The target is a DUF1801 domain-containing protein from Methylobacterium.

Target sequence: MRLRDLTPAETAAVEARRSEVREALSRIDAAWKPTAEAIAAAPFMDDFEARRGGLFGLCWGHPTHGHAFVTSTPIVHHGEGWAVTESGRLYILGGARPAAEERLDKVLSGRRGRGRPIVDFDAPVPEADADEAFKP

Starting minibinder sequence: MQKTFEIEYEDETAEAVLEQIDDNDYALRFYFADGHTLEAAIEINPDEDEDEIIFFAEEAFEFFIERRRRR

A model of the two together, with the target as the first chain:
Amino acid sequence: MRLRDLTPAETAAVEARRSEVREALSRIDAAWKPTAEAIAAAPFMDDFEARRGGLFGLCWGHPTHGHAFVTSTPIVHHGEGWAVTESGRLYILGGARPAAEERLDKVLSGRRGRGRPIVDFDAPVPEADADEAFKP
Amino acid sequence: MQKTFEIEYEDETAEAVLEQIDDNDYALRFYFADGHTLEAAIEINPDEDEDEIIFFAEEAFEFFIERRRRR
């Protein structure tokens, strides 16, 4: 079973989070800071939990894997809604899996993805009507 | 590198196929007896040994099974 594509509403929520992260990262002056291009292309991870210092979750737009469940390398930098891993990859973060929230305090600086996951993996995908609701 | 092994969590069993795509990225596919498949990925440090990579695959399988059983 593969992850479904994000709906337009979910895509908009992800892009809003990406914009928040872009703004937050703009305040950091460090050699490790992701480029504007990396932020624009960064995968989105939702419903995630911490393991071995890294993240495991539902991922969309991964540069190598596309839409997949992803286990990341250990986190080396993080803030609200984002993490950079040892491999240098930036993830845009949604909400933590509820059972994993306590473990995330060790990985994320006391601040985790807020609220419920943005994507409901188990929800029925709307019929083709989502495409018909699409407007430029 | 490609490795095939049997993976089990509780009463669920699958054949796991692990394929290295890049230095840090492994593709992982689970094949179930009923013919359906699940796809996952592992981003990992190049220094991790094979036992560690298999452990990550087992955690991914557990995650899939637990997610299918609850909301």

All structures and binding outcomes described here came from a predictive model, and none was measured.

## Trial 1: Position 56

Tyrosine in place of Phe56, on the binder's helix, left predicted binding about the same. The model could not place the binder reliably on the target with or without the added hydroxyl, so there were no contacts to compare. The starting sequence remained the working design.

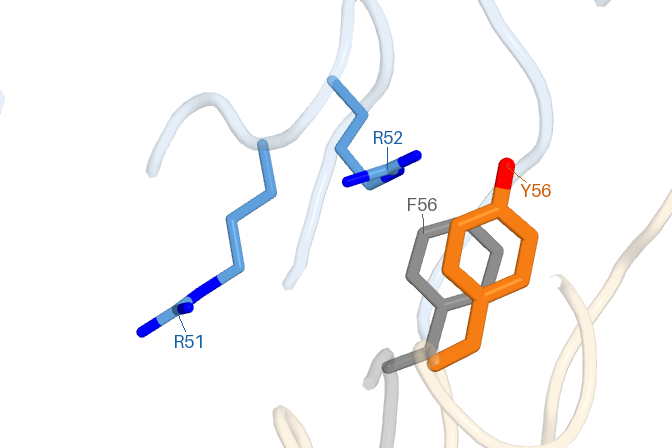
Tyrosine (orange) in place of binder Phe56 (gray), with target Arg51 and Arg52 in blue. Only one of the repeated predictions is pictured each time, with dashes for its possible hydrogen bonds; the description keeps to bonds found in a majority of the models.

## Trial 2: Positions 41, 43, 45 and 64

This trial put glutamate in place of Ala41 and arginine in place of Glu43 on the binder's fourth strand, glutamine in place of Asn45 in a loop, and alanine in place of Phe64 on the helix. The combination was computed to be unfavorable and was dropped. Neither design had a trustworthy binding mode, so the loss could not be traced to any one swap.

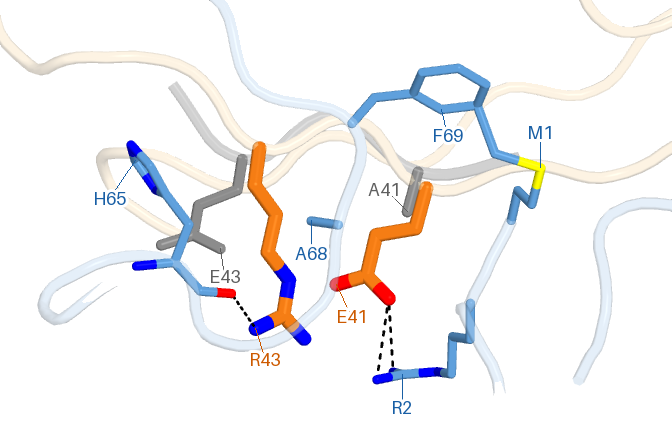
Arginine in place of binder Glu43 and glutamate in place of Ala41, with the old binder overlaid on the new pose and target Met1, Arg2, His65, Ala68 and Phe69 shown.

## Trial 3: Position 40

Glycine in place of Ala40, on the binder's fourth strand, made no appreciable difference to predicted binding. Removing the methyl group left the binder's position as uncertain as before, and alanine stayed.

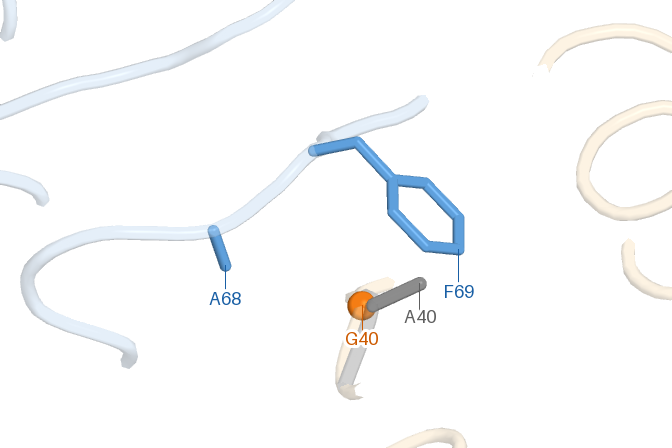
Glycine in place of binder Ala40, with target Ala68 and Phe69.

## Trial 4: Position 43

With tryptophan in place of Glu43, the binder was predicted to bind more weakly. The swap traded an acid on the fourth strand for a bulky aromatic ring, but without a dependable complex the cause remained open. Glutamate was retained.

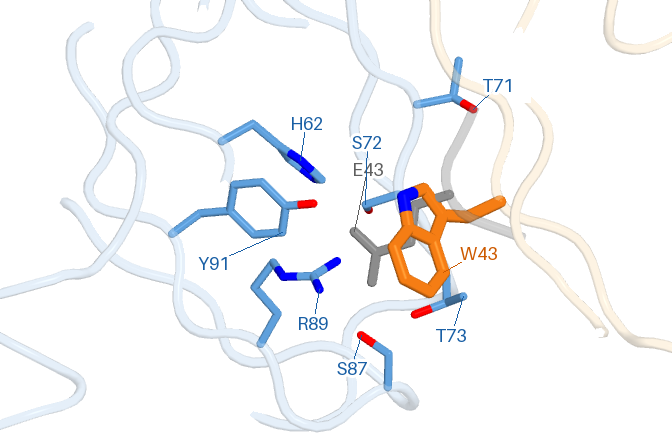
Tryptophan in place of binder Glu43, with target residues including His62, Thr71, Arg89 and Tyr91.

## Trial 5: Position 67

Tyrosine in place of Arg67, toward the end of the binder's helix, brought a predicted gain. The binder now took up a well-defined position, with the tyrosine hydrogen bonding to target Asp47 and resting against target Leu58. Tyrosine probably suited this mixed patch because it offered a hydroxyl to the acid and a nonpolar ring to the leucine. This variant became the working design.

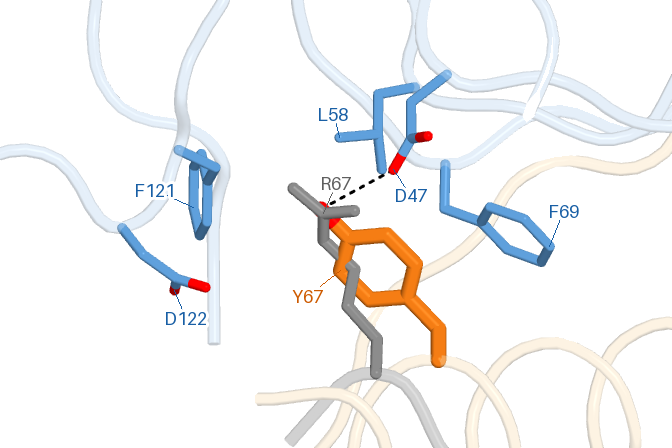
Tyrosine in place of binder Arg67, with target residues including Asp47, Leu58 and Phe69.

## Trial 6: Positions 39 and 43

Glutamine in place of Glu39 and leucine in place of Glu43, both on the fourth strand, made the binder less likely to bind, by the model. Its placement became uncertain again, and both swaps were discarded.

Binder Glu39 had only grazed target Met1, Arg2 and Phe69. Binder Glu43, however, had formed a salt bridge with target Arg89 and hydrogen bonds to His62 and Tyr91, while its backbone paired with target Thr71. A leucine side chain can make none of those polar bonds, so it was the likelier culprit, though it was not tested alone.

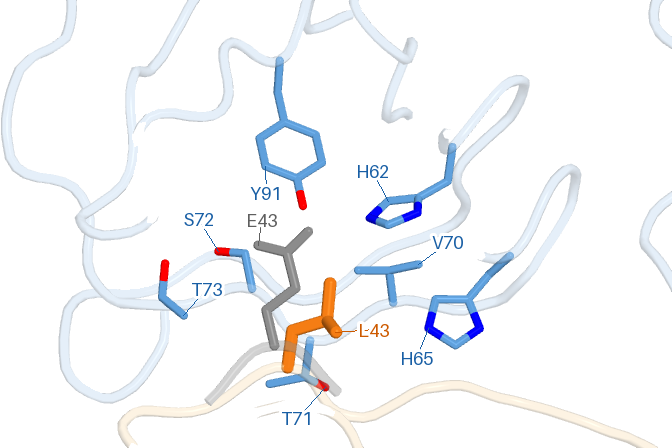
Leucine in place of binder Glu43, with target residues including His62, Thr71, Ser72 and Tyr91.

## Trial 7: Positions 22 and 70

Arginine in place of Asp22 on the binder's second strand, together with serine in place of Arg70 on its helix, was computed to be favorable. Binder Arg70 had lain against target Arg97, so a small, neutral serine plausibly relieved repulsion between the positive charges. Binder Arg22 brushed target Thr64, whereas the aspartate had no lasting partner, and binder Tyr26 gained a backbone hydrogen bond to target His65. The credit could not be divided, and both swaps entered the working design.

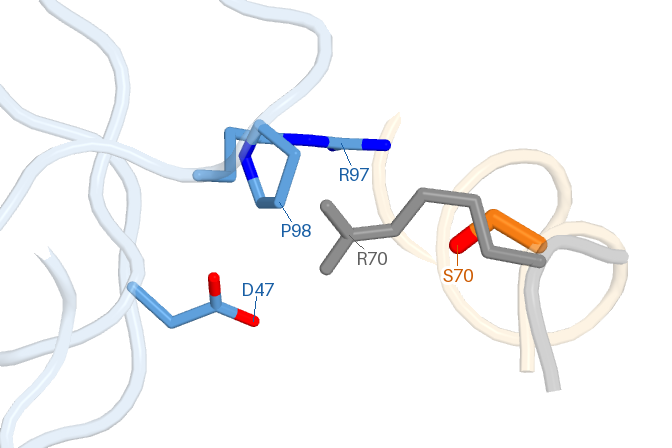
Serine in place of binder Arg70, with target Asp47, Arg97 and Pro98.

## Trial 8: Position 40

Arginine in place of Ala40, on the binder's fourth strand, gave a predicted loss. Alanine had lightly touched target Phe69, and the longer side chain added only a glancing contact with target Met1. Despite some new packing elsewhere, binder Glu59 and Glu62 lost their salt bridges to target Arg52 and Arg51, respectively, and binder Tyr67 came away from target Leu58. The arginine may have disturbed how the helix sat, and it was not kept.

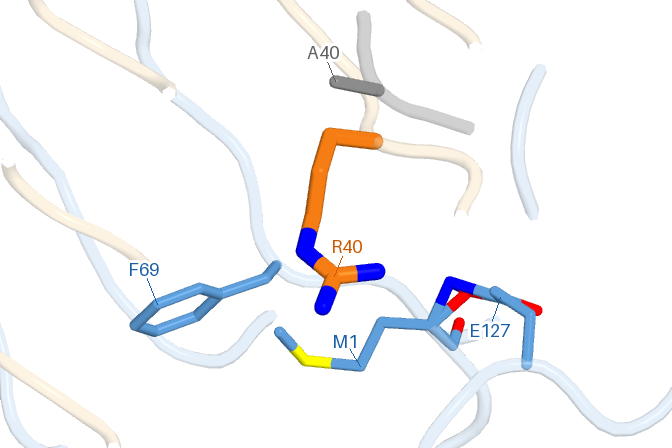
Arginine in place of binder Ala40, with target Met1, Phe69 and Glu127.

## Trial 9: Positions 43 and 60

With asparagine in place of Glu43 on the fourth strand and aspartate in place of Ala60 on the helix, the binder was predicted to bind far more weakly. Asparagine preserved the backbone pairing with target Thr71 but lost the bonds to target His62, Tyr91 and Arg89, presumably because it was shorter and uncharged.

Binder Asp60 gained a salt bridge to target Arg51 and a hydrogen bond to target Thr71, while binder Glu62 lost its own bridge to that arginine. The new bonds evidently did not compensate, and confining a charge where alanine had sat may have carried its own cost. Neither swap was retained.

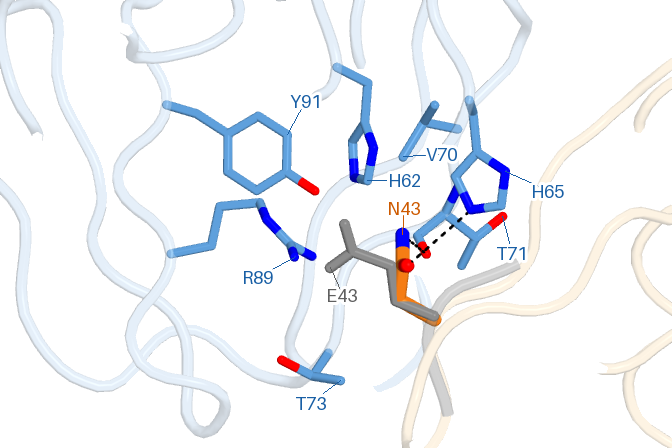
Asparagine in place of binder Glu43, with target residues including His62, Thr71, Arg89 and Tyr91.

## Trial 10: Positions 39, 60, 62 and 63

The binder received asparagine in place of Glu39 on the fourth strand and, along the helix, valine in place of Ala60, tryptophan in place of Glu62 and valine in place of Phe63. The result was a large predicted loss, with no reliable complex, and the set was dropped. Binder Glu62 had paired with target Arg51, and binder Phe63 had nestled against target Glu49, Phe56 and Phe69. Removing both the charge and the ring probably undermined the helix's hold, although the other swaps could have contributed.

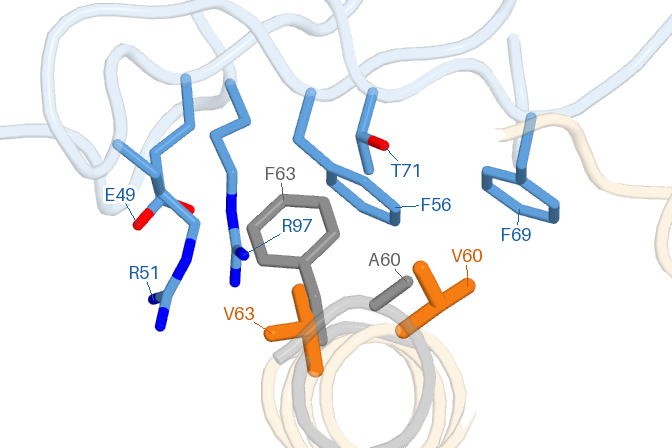
Valines in place of binder Phe63 and Ala60, with target residues including Glu49, Arg51, Phe56 and Phe69.

## Trial 11: Position 71

Glutamine in place of Arg71, the binder's C-terminal residue, was computed to be roughly neutral. A salt bridge to target Asp122 disappeared and glutamine found no steady partner, suggesting that an ion pair on this probably mobile tail was worth little. The working design kept its arginine.

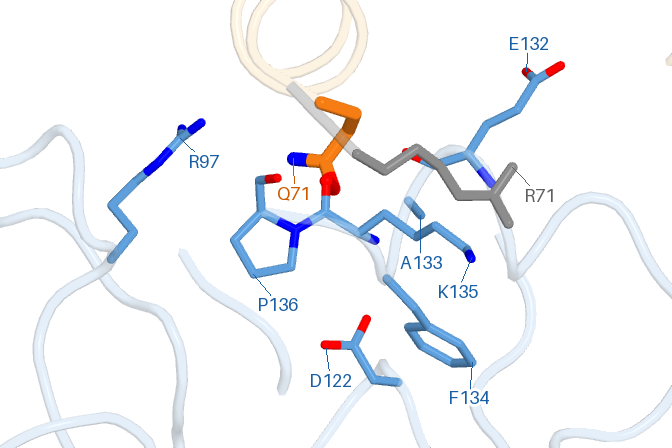
Glutamine in place of binder Arg71, with target residues including Arg97, Asp122 and Phe134.

## Trial 12: Positions 39, 41, 43 and 63

This trial put leucine in place of both Glu39 and Glu43 and glycine in place of Ala41 on the binder's fourth strand, with glutamine in place of Phe63 on its helix. By the model, the variant was far less likely to bind, and it was set aside.

No convincing binding mode survived. Binder Ala41 had packed against target His65 and Val70 while its backbone bonded to target Phe69 and Thr71, a pairing that flexible glycine might loosen. The binder also gave up the Glu43 carboxylate and the Phe63 ring, so strand and helix probably suffered together.

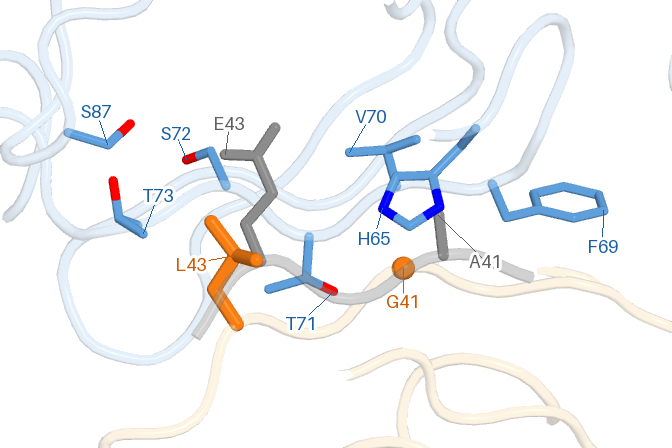
Leucine in place of binder Glu43 and glycine in place of Ala41, with target residues including His65, Phe69, Val70 and Thr71.

## Trial 13: Positions 38, 42, 56 and 66

The binder received tyrosine in place of Leu38 and valine in place of Ile42 on the fourth strand, plus threonine in place of Phe56 and aspartate in place of Glu66 on the helix. It was predicted to bind more tightly and became the working design.

Binder Glu66 had merely skimmed target Arg97, whereas the shorter Asp66 formed a salt bridge with target Arg51. Binder Glu62 now bridged to target Arg52, and binder Phe63 shifted from target Glu49 and Phe69 onto Arg51 and Arg52. The other three new side chains made little or no contact. A better match between the acidic helix and these adjacent arginines was a plausible explanation, but no swap was isolated.

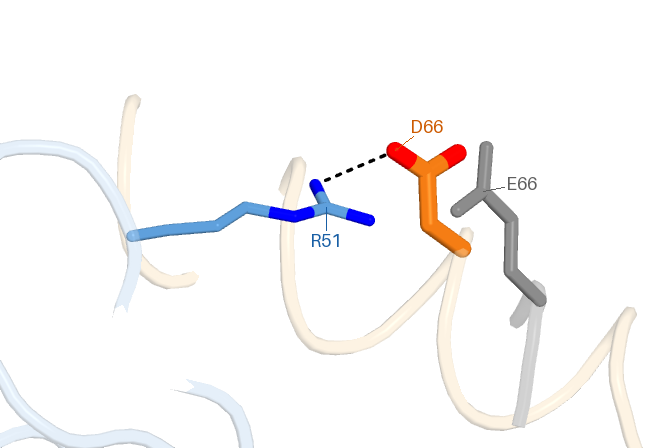
Aspartate in place of binder Glu66, with target Arg51.

## Trial 14: Positions 26 and 64

Tryptophan in place of Tyr26 on the binder's third strand and tyrosine in place of Phe64 on its helix were together computed to be unfavorable. Tryptophan kept the backbone hydrogen bond to target His65. Binder Phe64 had packed against target Met1 and Phe69, but tyrosine only grazed the latter, perhaps because its hydroxyl suited that nonpolar spot poorly. Binder Glu62 and Phe63 also lost hold of target Arg52, though other helix residues moved against it. Either swap could have been responsible, and neither was kept.

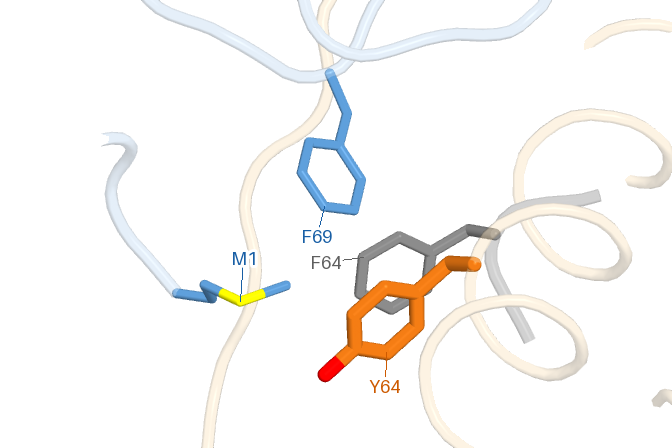
Tyrosine in place of binder Phe64, with target Met1 and Phe69.

## Trial 15: Position 60

Threonine in place of Ala60, on the binder's helix, produced a predicted loss. Threonine formed a hydrogen bond to target Thr71, which alanine had only brushed. However, binder Glu62 lost its salt bridge to target Arg52, and binder Phe63 left that arginine for target Phe69 and Arg97. A branched side chain, bulkier and less suited to a helix, may have shifted the packing enough to outweigh the new bond. Alanine stayed.

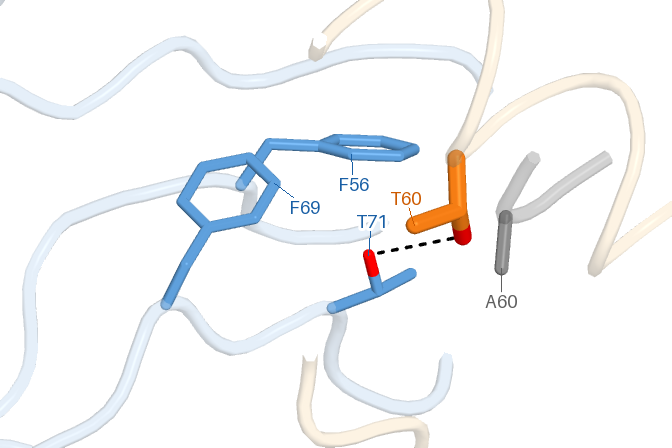
Threonine in place of binder Ala60, with target Phe56, Phe69 and Thr71.

## Trial 16: Position 48

Tyrosine in place of Glu48, in the loop before the binder's helix, gave a predicted gain and was kept. Glutamate had made no persistent contact, and tyrosine only lightly touched target Glu86. Elsewhere, binder Arg22 settled against target Thr64, while binder Asn45 lost a hydrogen bond to target Glu86. Removing a negative charge near that acid may have helped, but the contacts did not clearly explain the result.

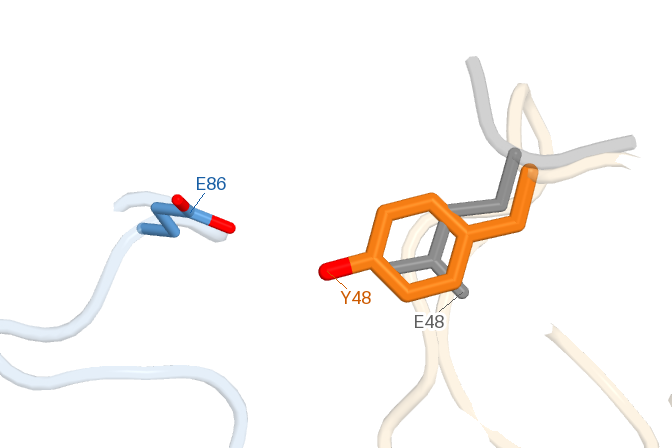
Tyrosine in place of binder Glu48, with target Glu86.

## The resulting design

The design from trial 16 was the best overall, predicted to bind far more tightly than the start and modelled with a confident interface. It carried Arg22, Tyr38, Val42, Tyr48, Thr56, Asp66, Tyr67 and Ser70, accumulated in trials 5, 7, 13 and 16.

Final sequence: MQKTFEIEYEDETAEAVLEQIRDNDYALRFYFADGHTYEAAVEINPDYDEDEIIFTAEEAFEFFIDYRRSR

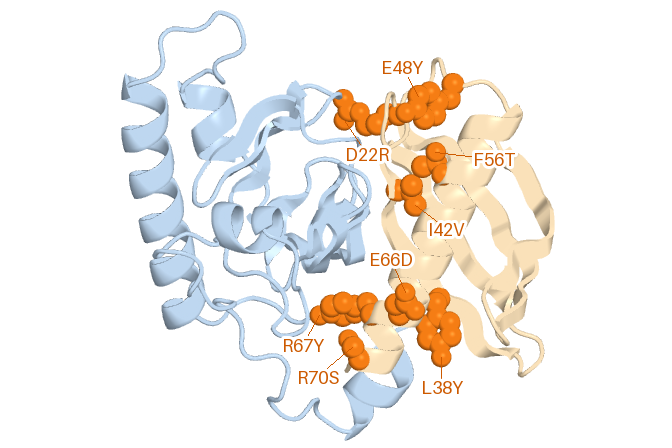
The whole final complex, with the target pale blue, the binder pale orange and the side chains that differ from the start as orange spheres.

## What the predictions favored

The predictions favored a binder that paired its fourth strand with the target backbone at Phe69 and Thr71. On that strand, alanine at position 41 fitted against target His65 and Val70, and glutamate at 43 engaged target His62, Arg89 and Tyr91. Every variant replacing that glutamate fared worse, though most carried other swaps too. Binder Asp25 added bonds to target Thr64 and Arg89.

On the binder's helix, the favored pattern combined acids at 59, 62 and 66, facing target Arg51 and Arg52, with a small alanine at 60 and aromatic rings at 63, 64 and 67. Those rings covered target Phe56, Leu58 and Phe69. Binder Tyr67, which also hydrogen bonded to target Asp47, was the single swap that first gave a defined complex.

The predictions argued against arginine at binder position 40 and larger side chains at 60. Less certainly, because those swaps came in groups, they disfavored losing the ring at 63, adding a hydroxyl at 64, or leaving a positive charge at 70 beside target Arg97. A new hydrogen bond or salt bridge did not ensure a predicted gain when established contacts were lost along with it.